Side-chain replacements in a nanobody against a rolling circle replication-associated protein

The target is the rolling circle replication-associated protein of Sphingomonas sanguinis.

Target sequence: MREMVDRVEPDTFITLSVKQSLPASLGPHFAGNHERYDRVMAQTLKKVGGKIYGRRKSRRKGHLIKNISTLERGKDGRWHIHCCLKRPNHVSIEKFKETFLECWEKSRWYMRKHDFQEIDGDAAYYIMKTGQDSILTDSLHI

Starting nanobody, numbered sequentially along the chain: DVQLQASGGGSVQAGGSLRLSCVASQNIFRNIVSGWYRQVPGSQRERVALIYRDSTDYAGSVEGRFTISRDNAKNSIYLQMNNLKPEDSAVYYCRAYGLRSYWGQGTQVTVSS

Here is the predicted structure of the unmutated complex.
Amino acid sequence: MREMVDRVEPDTFITLSVKQSLPASLGPHFAGNHERYDRVMAQTLKKVGGKIYGRRKSRRKGHLIKNISTLERGKDGRWHIHCCLKRPNHVSIEKFKETFLECWEKSRWYMRKHDFQEIDGDAAYYIMKTGQDSILTDSLHI
Amino acid sequence: DVQLQASGGGSVQAGGSLRLSCVASQNIFRNIVSGWYRQVPGSQRERVALIYRDSTDYAGSVEGRFTISRDNAKNSIYLQMNNLKPEDSAVYYCRAYGLRSYWGQGTQVTVSS
């Protein structure tokens, strides 16, 4: 865990509420699970990278958004996503949040509730230490 | 626009207890990482304790003696400090992360042997 945090050097912490299931009106009823949340988070971060860097540049290794994301279960029993990431150097947290939410709100698992925080190594290590068993591997980029 | 007010410092004999309070001007502690740091003159600030929702973290030197807690109704976090030692003497600062870091003003804790 510490090695991954050291490689990402996260400065931004995102929490996302997620739909727990999709309604039957969208076809067969689907409960949320680790694989489904992992896929949608990977897709969201890819779109954000595309908006920030341009599509061609975002596909290069050095223009992907470094992150470690985990799937968490809150006290209310609901799943939510934690993401610690390294924000591109010249994008403010406010602009990054705006861009991220534009991409995230397109997701079928989207919920409005979220938080964004600017963090340092003390907070990043603490957050990731508690979530290490639930890493979203498809979204992972270190 | 967010202000943190730290209080509860003072002088106490070794083995004693103190309770620090940090009140925020807005209801921010529910959903952000926050906690306590301390600083001795000539040293850097060091992490004492962090809290986020239902999870806590402590520096090794205070684990088992200090307890961080949060009261969302009062927009406050607390640090209960038990079995105080002279090496706990420092200025204590509360901190909230959010979209940018917010720091309270320090409150002095002095533990005499």

All structures and outcomes here are computed predictions, not laboratory measurements.

1. Does p.Arg100Tyr, in CDR3, make the nanobody a weaker binder? Result: No, predicted binding is about unchanged. Arg100 only grazes target Glu118, whereas tyrosine hydrogen-bonds to target Glu94. Meanwhile, binder Ile32 loses its packing against target Gln117, which may offset the gain. The starting design remains the running best.

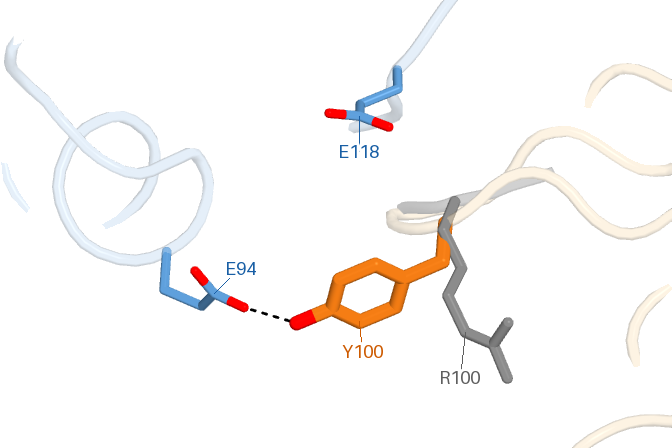
p.Arg100Tyr, with the old side chain gray, the new one orange, and target Glu94 and Glu118 blue. Here and below, any dashes link polar atoms that lie close in one sampled model; the discussion ignores those that don't recur across predictions.

2. Should we worry that p.Leu99Met, in CDR3, might wreck binding? Result: No, it is predicted to enhance it. Leucine rests against target Ile93 and Phe116; methionine keeps both and also reaches target Glu94 and Lys97. Its longer, flexible chain probably fits this patch better, although binder Arg53 loses its salt bridge to target Asp115. The replacement is carried forward.

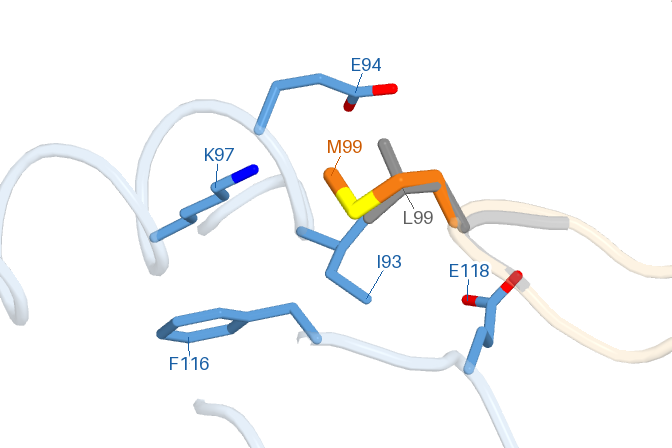
p.Leu99Met with target Ile93, Glu94, Lys97 and Phe116.

3. Claim: p.Ile32Thr, in CDR1, improves on the running best. Agree or disagree? Result: Agree, it is predicted to bind better. Both side chains lie against target Gln117, whose amide may suit the smaller, polar threonine. Elsewhere, binder Arg53 regains its salt bridge to target Asp115, while binder Ser55 stops packing against target Tyr126, so the benefit could be indirect. Thr32 joins Met99 in the running best.

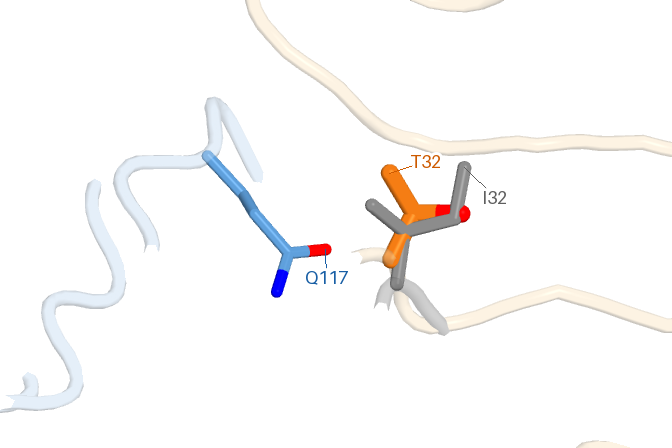
p.Ile32Thr with target Gln117.

4. Does p.Gly98Tyr, in CDR3, improve recognition of the target? Result: No, predicted recognition worsens sharply. Gly98 shares a backbone-to-backbone hydrogen bond with target Glu118. With tyrosine, the binder cannot be placed reliably, leaving its contacts unknown. The close approach of the backbones may leave no room for a ring.

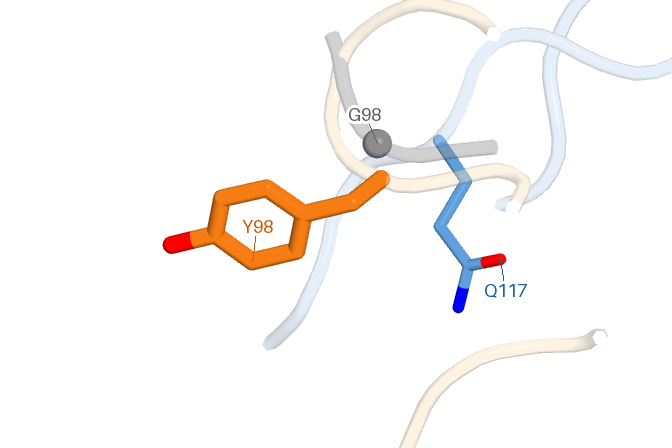
p.Gly98Tyr with target Gln117.

5. Is p.Met99Phe, in CDR3, positive, negative or null for affinity? Result: Strongly negative, by prediction. Phenylalanine touches target Ile93, Glu94, Lys97 and Phe116, just as methionine does, so the contacts do not explain the drop. A rigid ring may fit less comfortably than a flexible chain.

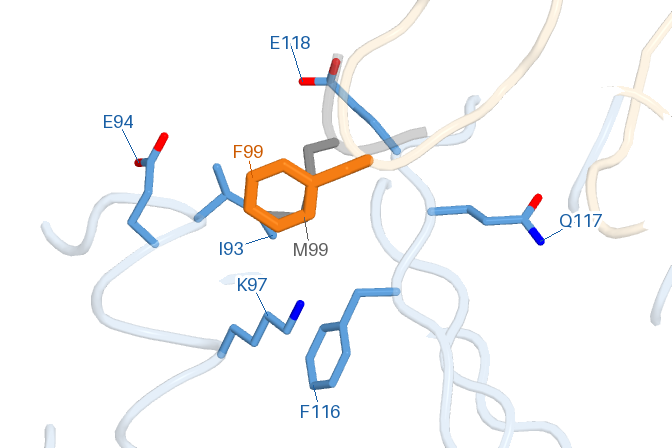
p.Met99Phe with target Ile93, Glu94, Lys97 and Phe116.

6. Is p.Tyr97Phe, in CDR3, harmful or helpful to the complex? Result: Very harmful, as modelled. The ring still meets target Ile119, Asp120 and Ala123, and adds Glu118, but the hydrogen bond to Asp120 disappears. Binder framework residues Tyr37 and Arg47 also lose contact with target Asp122. The tyrosine hydroxyl seems to help position the binder along this acidic stretch.

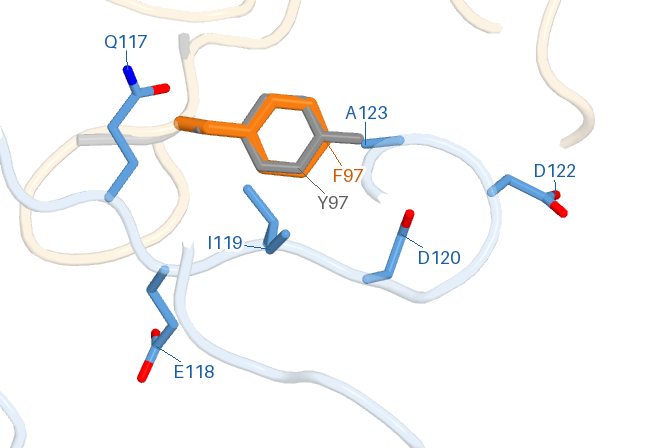
p.Tyr97Phe with target Glu118, Ile119, Asp120 and Ala123.

7. Does p.Met99Trp, in CDR3, weaken the binder? Result: Yes, predicted binding is far weaker. Methionine lies against target Ile93, Glu94, Lys97 and Phe116, while the tryptophan variant yields no dependable arrangement of the complex. Together with round 5, this suggests that the patch accommodates aromatic bulk poorly.

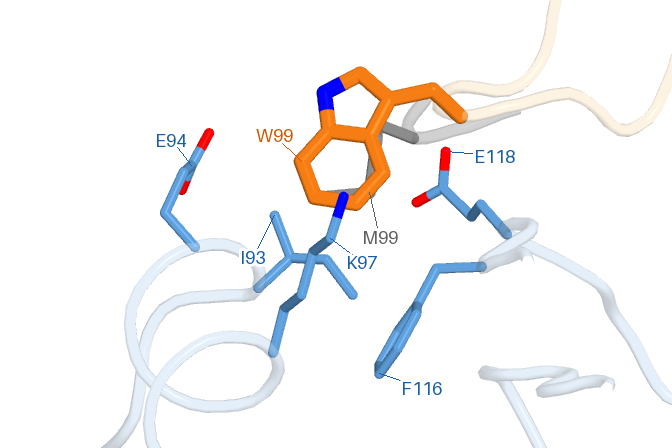
p.Met99Trp with target Ile93, Glu94, Lys97 and Phe116.

8. Is there reason to fear that p.Ile51Leu, in CDR2, spoils binding? Result: Yes, binding is predicted to worsen greatly. Either residue only brushes target Tyr126. Binder Tyr52 gains contact with target His82, and binder Tyr37 loses packing against target Asp122. These small shifts hardly explain the result; isoleucine's branching near the backbone may support the shape of CDR2.

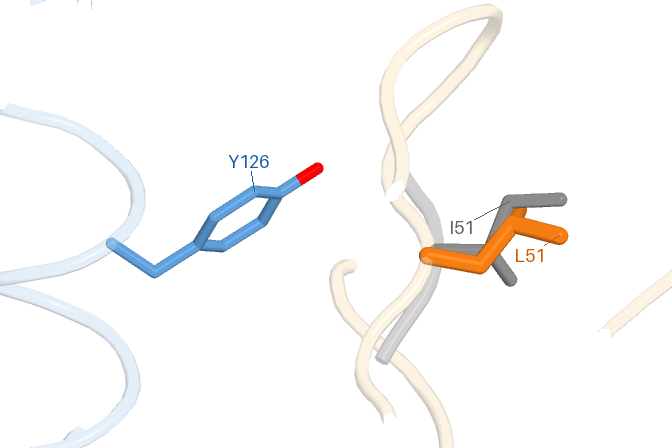
p.Ile51Leu with target Tyr126.

9. Claim: p.Tyr52Leu, in CDR2, gives a better binder than the running best. Agree or disagree? Result: Disagree; it is expected to bind worse. Leucine preserves the packing with target Phe13 and Tyr126 and the backbone hydrogen bond to the latter. Being nonpolar, it cannot reproduce tyrosine's hydrogen bonds to target Thr15 and Asp115, a likely cost. Binder Arg53 also loses its salt bridge to that aspartate.

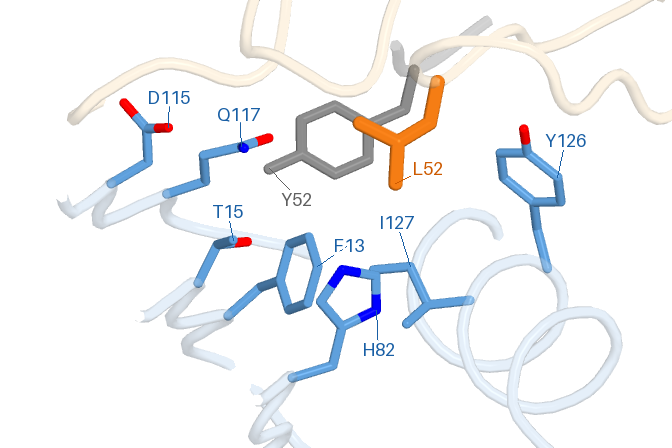
p.Tyr52Leu with target Phe13, Thr15, Asp115 and Tyr126.

10. Does p.Gly98Asn, in CDR3, confer better recognition of the target? Result: No, computed recognition is much worse. Where glycine bonds to the backbone of target Glu118, asparagine leaves the binder's placement uncertain. Since both a modest polar residue and tyrosine fare badly, the loop may need glycine's tiny size or backbone freedom.

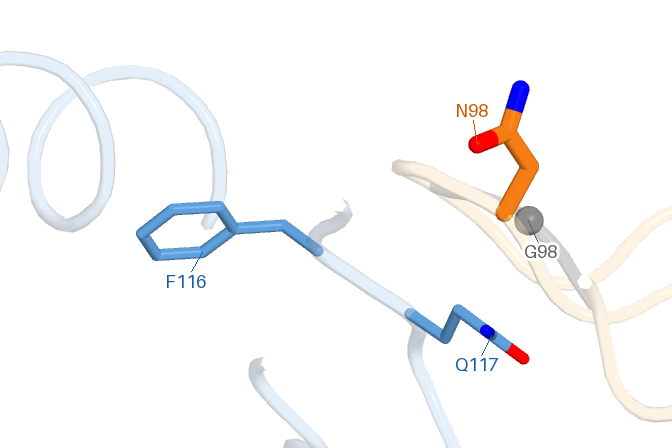
p.Gly98Asn with target Phe116 and Gln117.

11. How does p.Leu50Phe, in CDR2, rate for affinity: positive, negative or null? Result: Predicted to be strongly negative. Leucine sits against target Tyr126, and phenylalanine also reaches target Asp122 and Ala123. However, binder Tyr37 and Arg47 lose packing with Asp122, as does binder Val33 with target Phe13. The larger ring appears to gain contacts by displacing its neighbours.

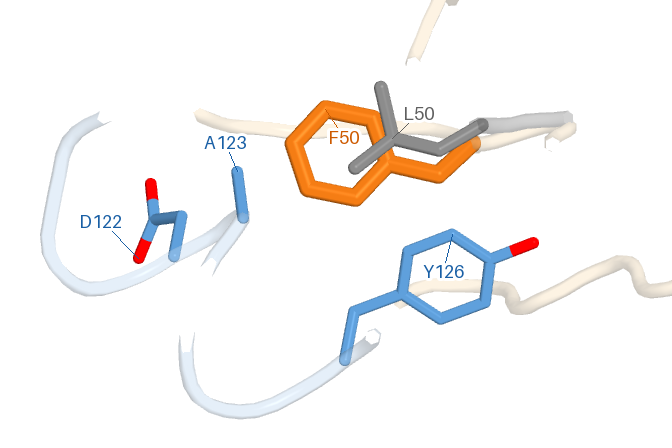
p.Leu50Phe with target Asp122, Ala123 and Tyr126.

12. Does p.Tyr52His, in CDR2, help or harm the complex? Result: It harms the modelled complex severely. Histidine retains the contacts with target Phe13 and Tyr126 but, like leucine, loses the hydrogen bonds to target Thr15 and Asp115. Binder Arg53 again gives up its salt bridge. Although polar, histidine is probably too short to stand in for tyrosine.

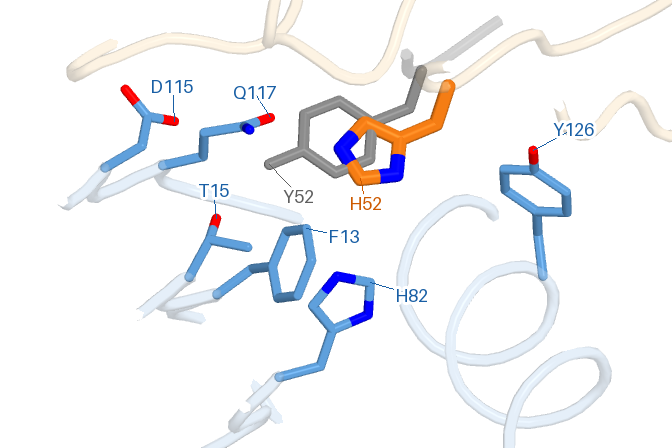
p.Tyr52His with target Phe13, Thr15, Asp115 and Tyr126.

13. Does p.Arg95Asn, in CDR3, make binding weaker? Result: Yes, it is predicted to be weaker. Arginine forms a salt bridge with target Asp120, whereas the shorter, neutral asparagine finds no lasting partner. Binder Tyr37 also lets go of target Asp122. New contacts, including binder Val33 with target Gln117 and Ile119, apparently do not make up for these losses.

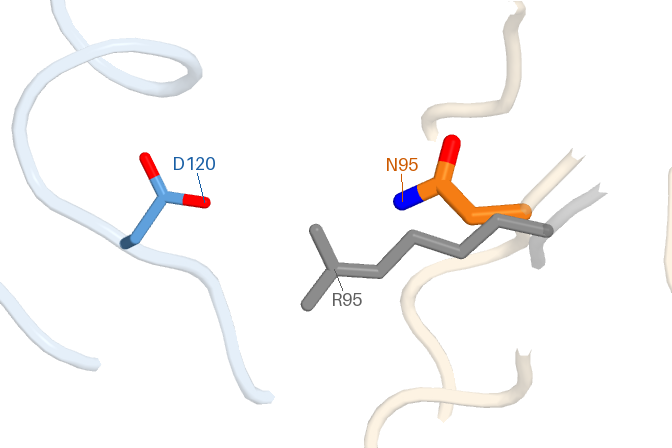
p.Arg95Asn with target Asp120.

14. Should we be concerned that p.Ser55Leu, in CDR2, might ruin binding? Result: Yes, binding is expected to be far worse. Ser55 holds target Tyr126 through hydrogen bonds, including a backbone bond. The leucine variant has no trustworthy bound structure to inspect, but losing the hydroxyl and crowding the target's ring are plausible causes.

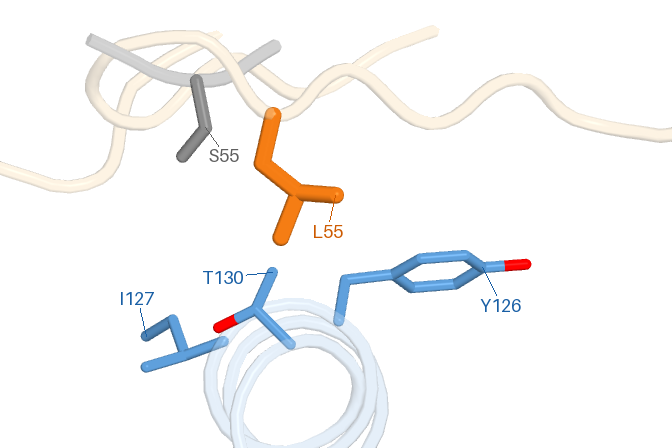
p.Ser55Leu with target Tyr126, Ile127 and Thr130.

15. Claim: p.Tyr97Gly, in CDR3, beats the running best. Agree or disagree? Result: Disagree; predicted binding is worse. Glycine gives up the packing with target Ile119, Asp120 and Ala123 and the hydrogen bond to Asp120, and merely skims target Gln117 and Glu118. Binder Tyr37 switches its hydrogen bond from target Asp122 to Asp120, while binder Arg47 forms a salt bridge with Asp122. This rearrangement may be why the loss is milder than with phenylalanine.

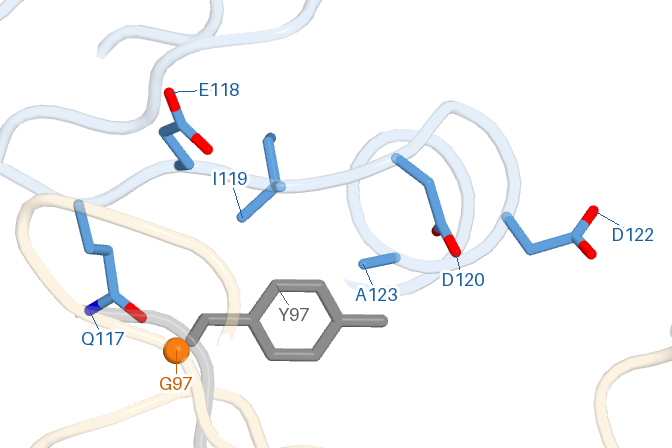
p.Tyr97Gly with target Gln117, Glu118, Ile119, Asp120 and Ala123.

The best design overall carries p.Leu99Met and p.Ile32Thr. It is predicted to bind far better than the starting nanobody, and its interface is modelled with confidence.

Final sequence: DVQLQASGGGSVQAGGSLRLSCVASQNIFRNTVSGWYRQVPGSQRERVALIYRDSTDYAGSVEGRFTISRDNAKNSIYLQMNNLKPEDSAVYYCRAYGMRSYWGQGTQVTVSS

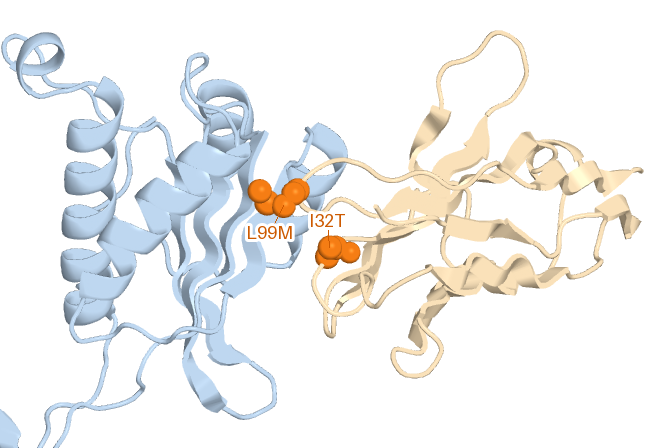
The final complex, with the target pale blue, the binder pale orange, and binder Thr32 and Met99 as orange spheres.

What does this target want from a binder? Along its acidic stretch from Glu118 to Asp122, the predictions favor glycine at binder position 98 for backbone pairing, a hydroxyl-bearing ring at 97 and a long, positive side chain at 95, with framework Tyr37 and Arg47 alongside. At binder position 99, facing target Ile93 and Phe116, they favor flexible methionine over leucine, and strongly over aromatic rings.

Around target Phe13 and Tyr126, the predictions favor binder Tyr52, which combines packing with hydrogen bonds, along with small, polar Ser55 and moderately sized Leu50. Binder Ile51 is worth keeping despite its slight contact. Beside target Gln117, threonine is preferred to isoleucine at binder position 32.

The predictions argue against added bulk at binder positions 50, 55 and 98, rings at 99, and removing the polar groups at 52, 95 and 97. Touching more target residues is no guarantee of improvement, particularly when established contacts nearby are lost.